Biochemist: The target is a twin-arginine translocation signal domain-containing protein from Alphaproteobacteria.

Target sequence: MTKTQLSRRGFIGATGGALVGAAVMPAALQAAEIPVLHADGIHDDTHALEALFAGRPVQVVRENVVARYENGTVRLINGHYLTSRPVRARSEANVYTGHCTFRVGDGPALPYPELQQLA

Starting binder: GKLRLRFDLIDKGDGYALIDISDESVPGGDSMSKQYPIDKYPTDADTIRAAIRDVKEMLRNATDPEERRFLRAAIRQLERELRRAEAAA

The predicted pose of the binder on its target:
């Protein structure tokens, strides 16, 4: 799949030059169904965290962040997470967090248990 | 020093009970949480027994020393809570 028909071409970028080749980024964009978890408190991580809590993979870009689902447990270690809504675990997984903070919109930074009790 | 843990068992009103165990010794301390269907775990003791089983499995799979220390403390806290729940039944 991954297609959009595919590659080369797929569409025309508005441009003053061929530099828009960056707009047809390498295969990473074509594999973009794996969301990026930024963990920097600045990018909106809502979709990536929802994927993780559903047991789907995420792409971790910070070296000291662990974010994975394994053996029935979501492990989220390190990071500051901005989301546009509270992210709740919807699976039967255990959720372990360490050294994480979560902020919903303009709200305060909270540890995971307080985030989950927002209902 | 010893970890200062908080235990919560909360009926969410949606057919699930939430167990949270969190380390209050430091900001951003470790936590473990899980939701348990009330139909399957109708008493507090049933829910806590399930949580003990789950945390023991997490400990068996954990390699990080900080996580392991927290999970061992969480098991001890859950065992205390189980005794309280059984005595109240």
């Amino acid at each position: 799949m991954t297609k959009t028909q595919l590659s080369r071409r797929g569409f025309i970028g508005a441009t003053g030059g061929a530099l828009v080749g960056a707009a047809v980024m390498p295969a990473a964009l074509q594999a973009a169904e794996i969301p990026v978890l930024h963990a920097d408190g600045i990018h909106d991580d809502t979709h990536a965290l929802e994927a993780l809590f559903a047991g789907r993979p995420v792409q971790v870009v910070r070296e000291n962040v662990v974010a994975r689902y394994e053996n029935g447990t979501v492990r989220l270690i390190n990071g500051h997470y901005l989301t546009s809504r509270p992210v709740r675990a919807r699976s039967e997984a255990n959720v372990y967090t360490g050294h994480c903070t979560f902020r919903v919109g303009d709200g305060p930074a909270l540890p995971y248990p307080e985030l989950q009790q927002l209902a | 020093g010893k970890l200062r843990l908080r235990f919560d068992l909360i009926d969410k009103g949606d057919g699930y009970a939430l167990i949270d165990i969190s380390d209050e010794s430091v900001p951003g301390g470790d936590s473990m949480s899980k939701q348990y269907p009330i139909d399957k775990y109708p008493t507090d003791a049933d829910t806590i027994r399930a949580a003990i089983r789950d945390v023991k499995e997490m400990l068996r799979n954990a390699t990080d020393p900080e996580e392991r220390r927290f999970l061992r403390a969480a098991i001890r806290q859950l065992e205390r809570e189980l005794r309280r729940a059984e005595a109240a039944a």

Structural biologist: Every structure and outcome here is computed, and none is measured.

Biochemist: The first round changes the binder's Asp20 to Phe, Ser33 to Ile, Lys34 to Gln and Glu67 to Phe. What happens?

Structural biologist: Predicted binding is greatly reduced. Phe20 and Ile33, on binder strands 2 and 3, reach target Tyr112, but the binder shifts. Position 34 loses its hydrogen bond to the backbone of target Glu92, and position 67, in helix 2, its salt bridge with target Arg75. The added nonpolar contact apparently cannot compensate.

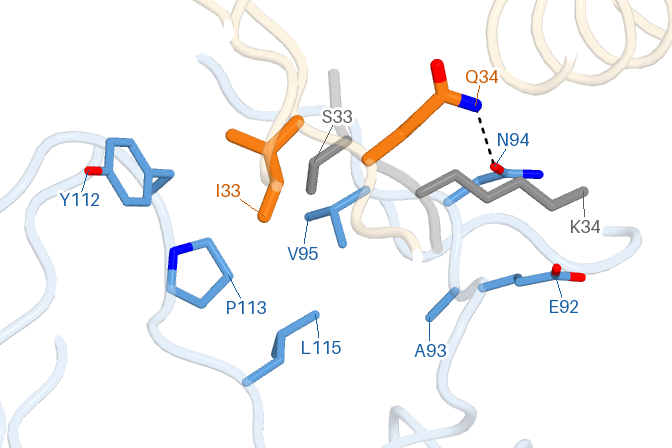
Ser33 to Ile and Lys34 to Gln, with old side chains gray, new ones orange and target residues, including Glu92, Asn94 and Tyr112, blue. Here and below, any dashes link polar atoms that lie close in one sampled model; the text counts only contacts that most of the models share.

Biochemist: Back on the starting design, what about Ser31 to Thr, Ala62 to Ser, Glu66 to Asp and Glu67 to Gln?

Structural biologist: That is predicted to bind worse. Binder Thr31 keeps the backbone pairing with target Thr97, but the shorter Asp66 lets go of target His99. Neutral Gln67 gives up the salt bridge to target Arg75, although binder Asp64 takes it over.

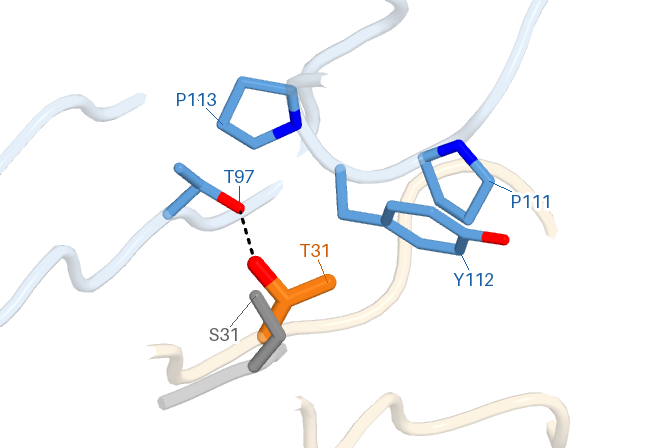
Ser31 to Thr, with target Thr97, Pro111, Tyr112 and Pro113.

Biochemist: And Asp14 to Tyr with Ser33 to Tyr?

Structural biologist: Computed binding goes down sharply, and the binder has no reliable placement. Its loop residue Asp14 has no lasting contact to lose, whereas Ser33 pairs backbones with target Val95. A bulky ring might crowd that pairing.

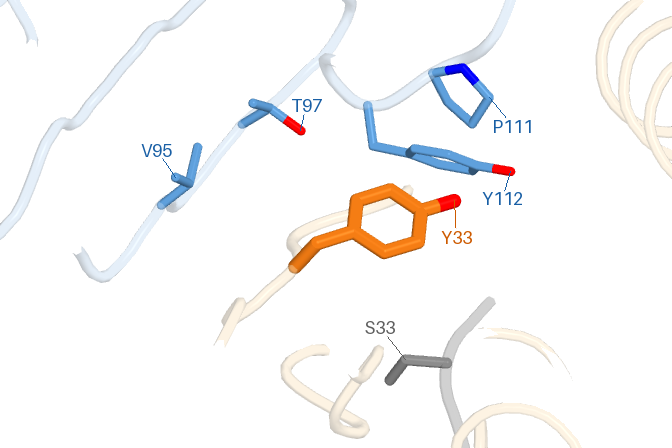
Ser33 to Tyr, with the binders overlaid beside target Val95, Thr97 and Tyr112.

Biochemist: Next are Leu18 to Ala, Gly29 to Ile, Ser33 to Arg and Phe70 to Leu.

Structural biologist: This is a far poorer predicted binder, too uncertainly placed to read new contacts. Replacing Gly29 could restrict the loop before binder strand 3, and Leu70 removes a ring that rests against target Tyr96, but neither effect is isolated.

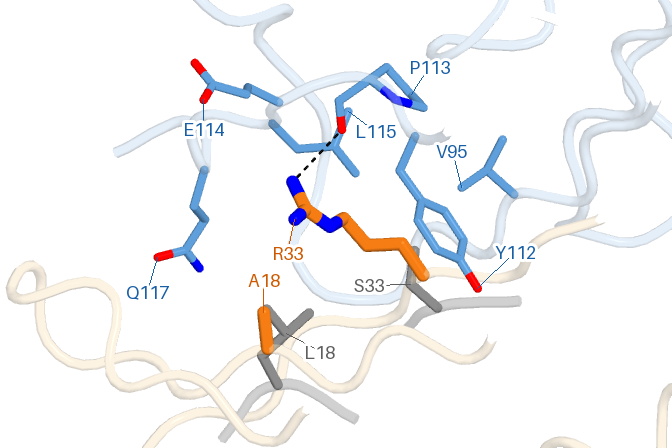
Ser33 to Arg and Leu18 to Ala, with target Val95, Tyr112 and Leu115.

Biochemist: How do Asp8 to Glu, Lys34 to Ser, Gln35 to Asn and Phe70 to Tyr fare?

Structural biologist: They are predicted to destabilize the complex greatly. The binder sits differently, with Ser34 hydrogen bonding to target Asn94 and Tyr70 away from target Tyr96. The shortened side chains at 34 and 35 lose their bonds to the target backbone at Glu92 and Ala89, so reach may matter.

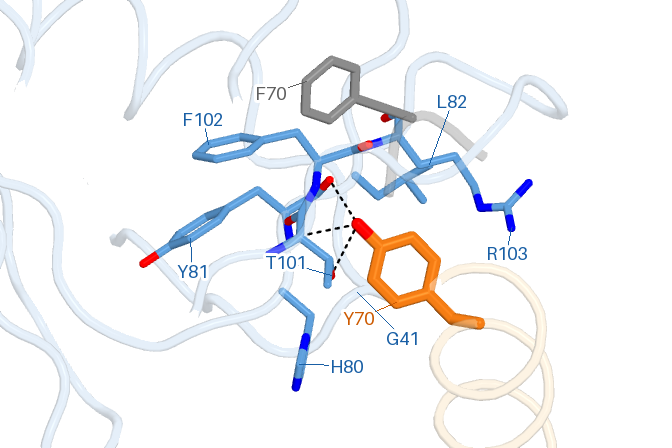
Phe70 to Tyr, with the binders overlaid beside target His80, Tyr81 and Phe102.

Biochemist: What about Gly28 to Ala and Lys34 to Arg?

Structural biologist: Predicted binding is much reduced, and no dependable arrangement emerges. Binder Gly28 normally makes a backbone hydrogen bond with target His99. That loop may need glycine's flexibility, or arginine may fit poorly against target Asn94.

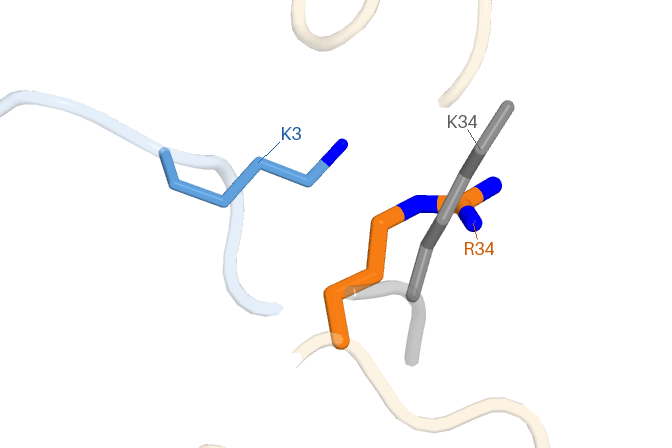
Lys34 to Arg, with the binders overlaid beside target Lys3.

Biochemist: And Asp54 to Lys with Glu67 to Trp?

Structural biologist: The design is predicted to bind far worse, and its position is uncertain. One substitution reverses a charge in binder helix 1, near target Asn94. The other puts a large ring in place of the acid paired with target Arg75. Either could be responsible.

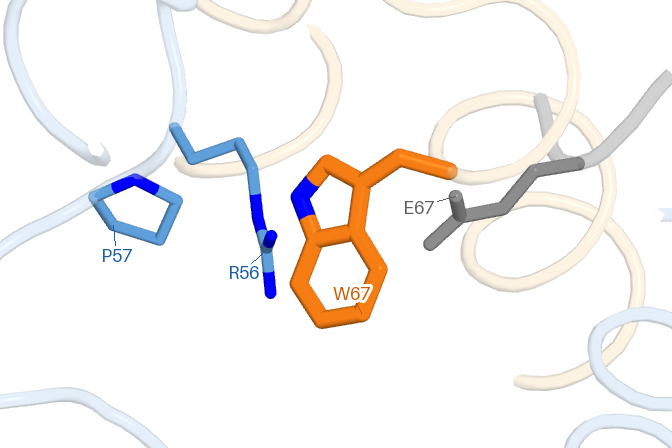
Glu67 to Trp, with the binders overlaid beside target Arg56 and Pro57.

Biochemist: What follows from Ile10 to Leu, Ser33 to Asn, Asn61 to His and Ala62 to Glu?

Structural biologist: Computed binding drops steeply, leaving no trustworthy model of the complex. Originally, binder Asn61 touches target Asn71 and Ser33 pairs with target Val95. Asparagine is often a poor strand former and might weaken that pairing.

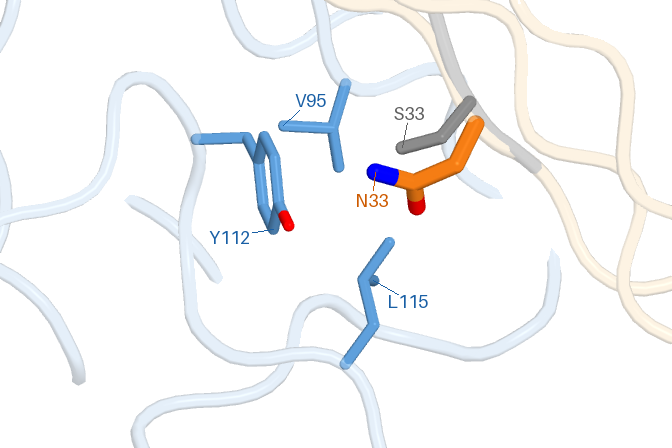
Ser33 to Asn, with target Val95, Tyr112 and Leu115.

Biochemist: Then Ile10 to Asp and Lys12 to Leu?

Structural biologist: It is a much poorer predicted binder, with no settled placement. Neither original residue steadily touches the target, so contacts don't explain this. A charge in strand 1 could disturb the binder's own sheet.

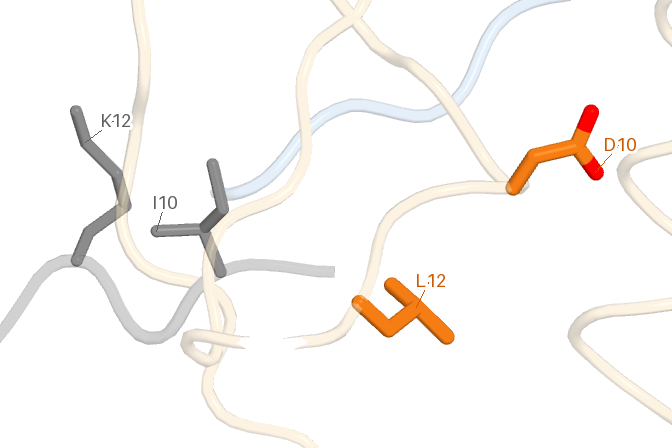
Ile10 to Asp and Lys12 to Leu on overlaid binders, with no target residue near enough to draw.

Biochemist: What do Ser22 to Val and Met32 to Phe do?

Structural biologist: Predicted binding is greatly improved. On binder strand 2, Val22 lies against target Tyr112, where serine has no stable contact. Phe32 rests on target Asn94 as methionine does, and binder Lys34 gains a hydrogen bond to that residue. Both new side chains suit strands and may firm up the sheet, though their contributions can't be separated. Both carry forward in the best design so far.

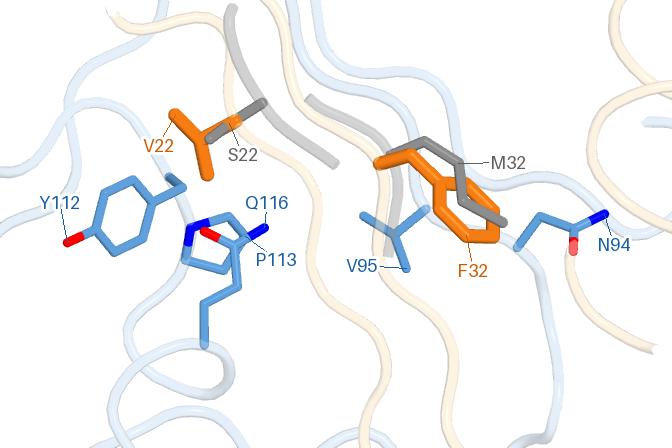
Met32 to Phe and Ser22 to Val, with target Asn94, Val95 and Tyr112.

Biochemist: On that design, what about Leu18 to Arg, Asp20 to Val, Asn61 to Gln and Glu79 to Arg?

Structural biologist: Computed binding goes up. Binder positions 18 and 20 exchange contacts with target Gln116 for packing against Tyr112. Arg18 also touches target Leu115 and hydrogen bonds to the backbone of Pro113. Valine and arginine's long stem plausibly suit this largely nonpolar patch. Binder Gln61 sits more fully against target Asn71, while Arg79 makes no lasting contact. All four join the best design so far.

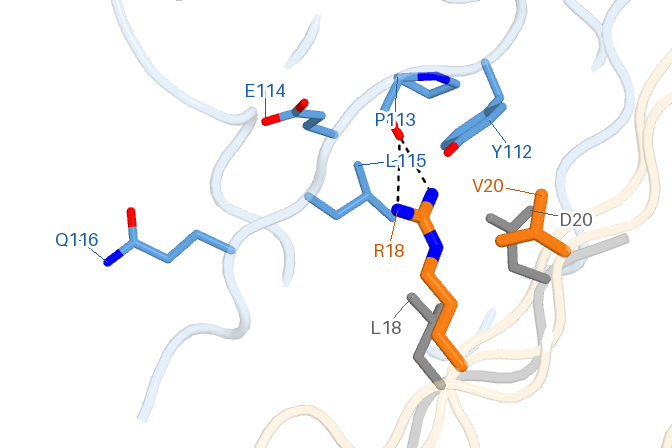
Leu18 to Arg and Asp20 to Val, with target Tyr112, Pro113, Leu115 and Gln116.

Biochemist: Next come Lys2 to Arg, Ile19 to Val, Thr47 to Val and Asp54 to Asn.

Structural biologist: Predicted binding is essentially unchanged, so they aren't kept. The first three positions have no steady target contact. Binder Asn54 only grazes target Asn94, and binder Lys34 also loses packing there, evidently at little cost.

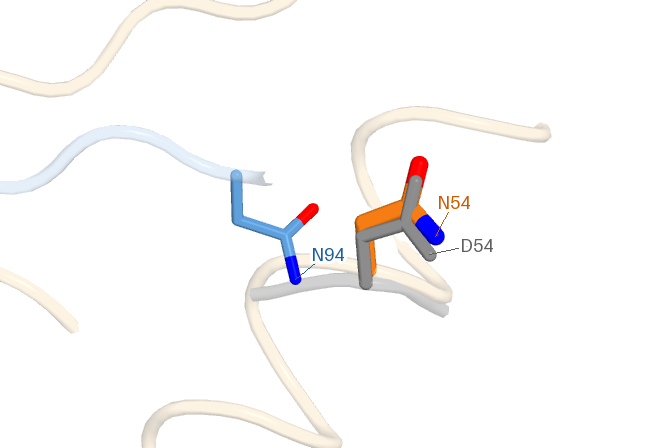
Asp54 to Asn, with target Asn94.

Biochemist: How about Asp30 to Trp, Ser33 to Met, Gln61 to Trp and Glu66 to Asn?

Structural biologist: Together they are predicted to destabilize the complex severely. Binder Trp30 spreads over target Ile77 and Tyr96 but loses aspartate's hydrogen bond to that tyrosine, and positions 61 and 66 disengage. Met33 meets target Tyr112 and Leu115 while binder Arg18 leaves them, suggesting competition for space.

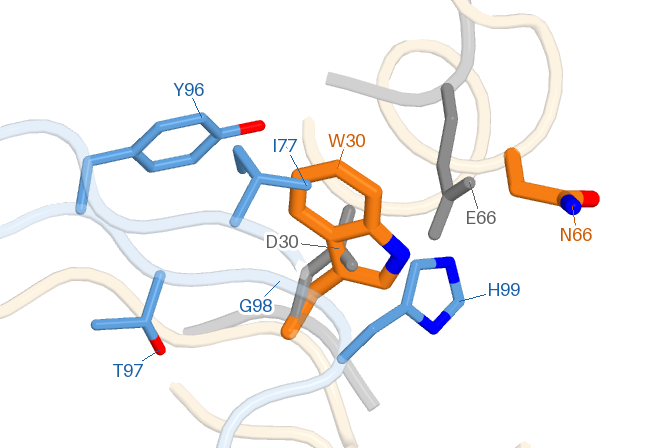
Asp30 to Trp and Glu66 to Asn, with target Ile77, Tyr96 and His99.

Biochemist: And Lys12 to Val with Glu67 to Met?

Structural biologist: Computed binding stays about level, and the best design so far stands. Binder position 12 has little contact to lose. Met67 still lies against target Arg75 and Tyr96 without the salt bridge, so packing may matter more than charge here.

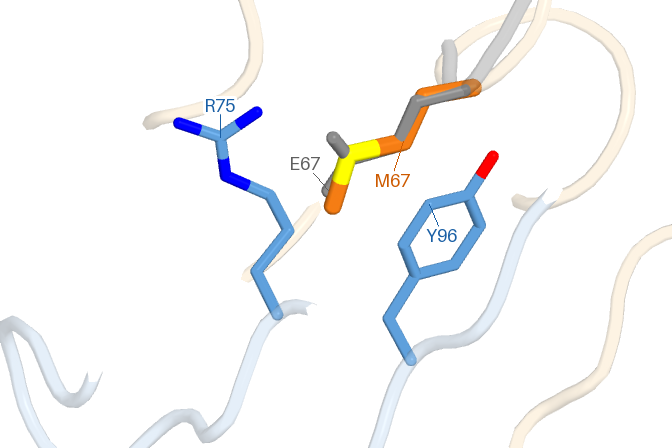
Glu67 to Met, with target Arg75 and Tyr96.

Biochemist: What happens with Ser31 to Thr and Phe70 to Leu?

Structural biologist: That variant is predicted to bind worse. Binder Leu70 still touches target Tyr96, and Thr31 keeps its bonds to target Thr97 while adding contact with Pro113. However, binder Arg18 loses target Tyr112 and Pro113. The extra methyl may disturb that patch, or leucine may replace the ring imperfectly.

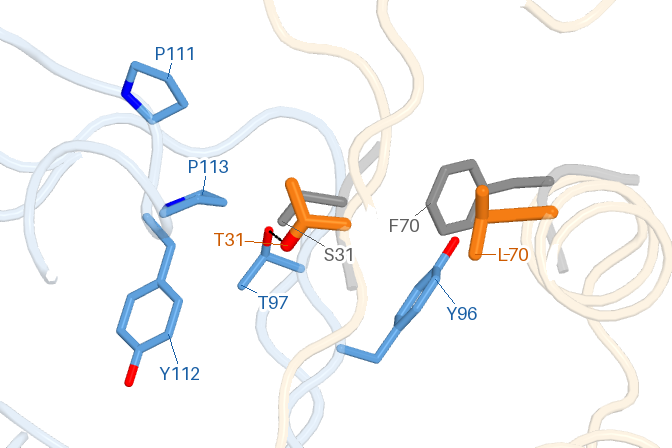
Ser31 to Thr and Phe70 to Leu, with target Tyr96, Thr97 and Pro113.

Biochemist: And Ser33 to Arg, Gln35 to Val, Glu66 to Tyr and Glu67 to Arg?

Structural biologist: Predicted binding is sharply reduced. The binder shifts, Val35 and Tyr66 lose the hydrogen bonds to target Gln117 and His99 respectively, and Arg67 brings a probably repulsive charge near target Arg75. Binder Arg33 touches target Leu115 while binder Arg18 again loses its hold.

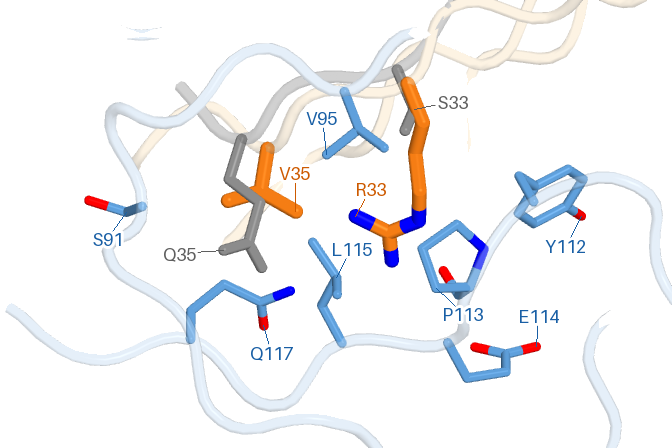
Ser33 to Arg and Gln35 to Val, with target Val95, Leu115 and Gln117.

Biochemist: Which design comes out best overall?

Structural biologist: The one combining Leu18 to Arg, Asp20 to Val, Ser22 to Val, Met32 to Phe, Asn61 to Gln and Glu79 to Arg. It is predicted to bind far better than the start, with a confidently modelled interface.

Final binder: GKLRLRFDLIDKGDGYARIVIVDESVPGGDSFSKQYPIDKYPTDADTIRAAIRDVKEMLRQATDPEERRFLRAAIRQLRRELRRAEAAA

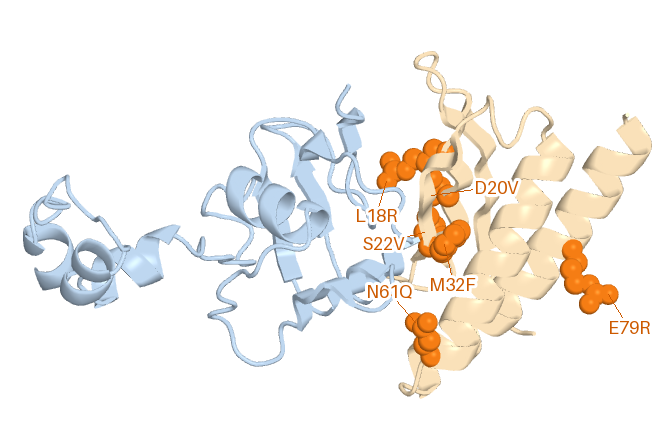
The whole final complex, with the target pale blue, the binder pale orange and side chains that differ from the start as orange spheres.

Biochemist: So what does this target want from a binder?

Structural biologist: The predictions favor backbone pairing of binder Gly28, Ser31 and Ser33 with target His99, Thr97 and Val95. Alongside it, they favor valines at 20 and 22 against target Tyr112, and a long hydrogen bond donor, Arg18, reaching the backbone of target Pro113. Aromatic Phe32 and long, polar Lys34 meet target Asn94, while binder Gln35 bonds to target Gln117.

The favored design also surrounds target Tyr96 with a hydrogen bond from Asp30, a ring at 70 and a flexible glutamate at 67, where methionine seems tolerated. Binder Glu66 supplies the reach to target His99.

The predictions argue against enlarging binder Ser31 or Ser33, replacing Gly28 or Gly29, shortening Lys34, Gln35 or Glu66, and putting a ring or positive charge at 67. Every substitution comes with others, so these preferences are inferences, but added packing repeatedly accompanies poorer predicted binding when existing hydrogen bonds are lost.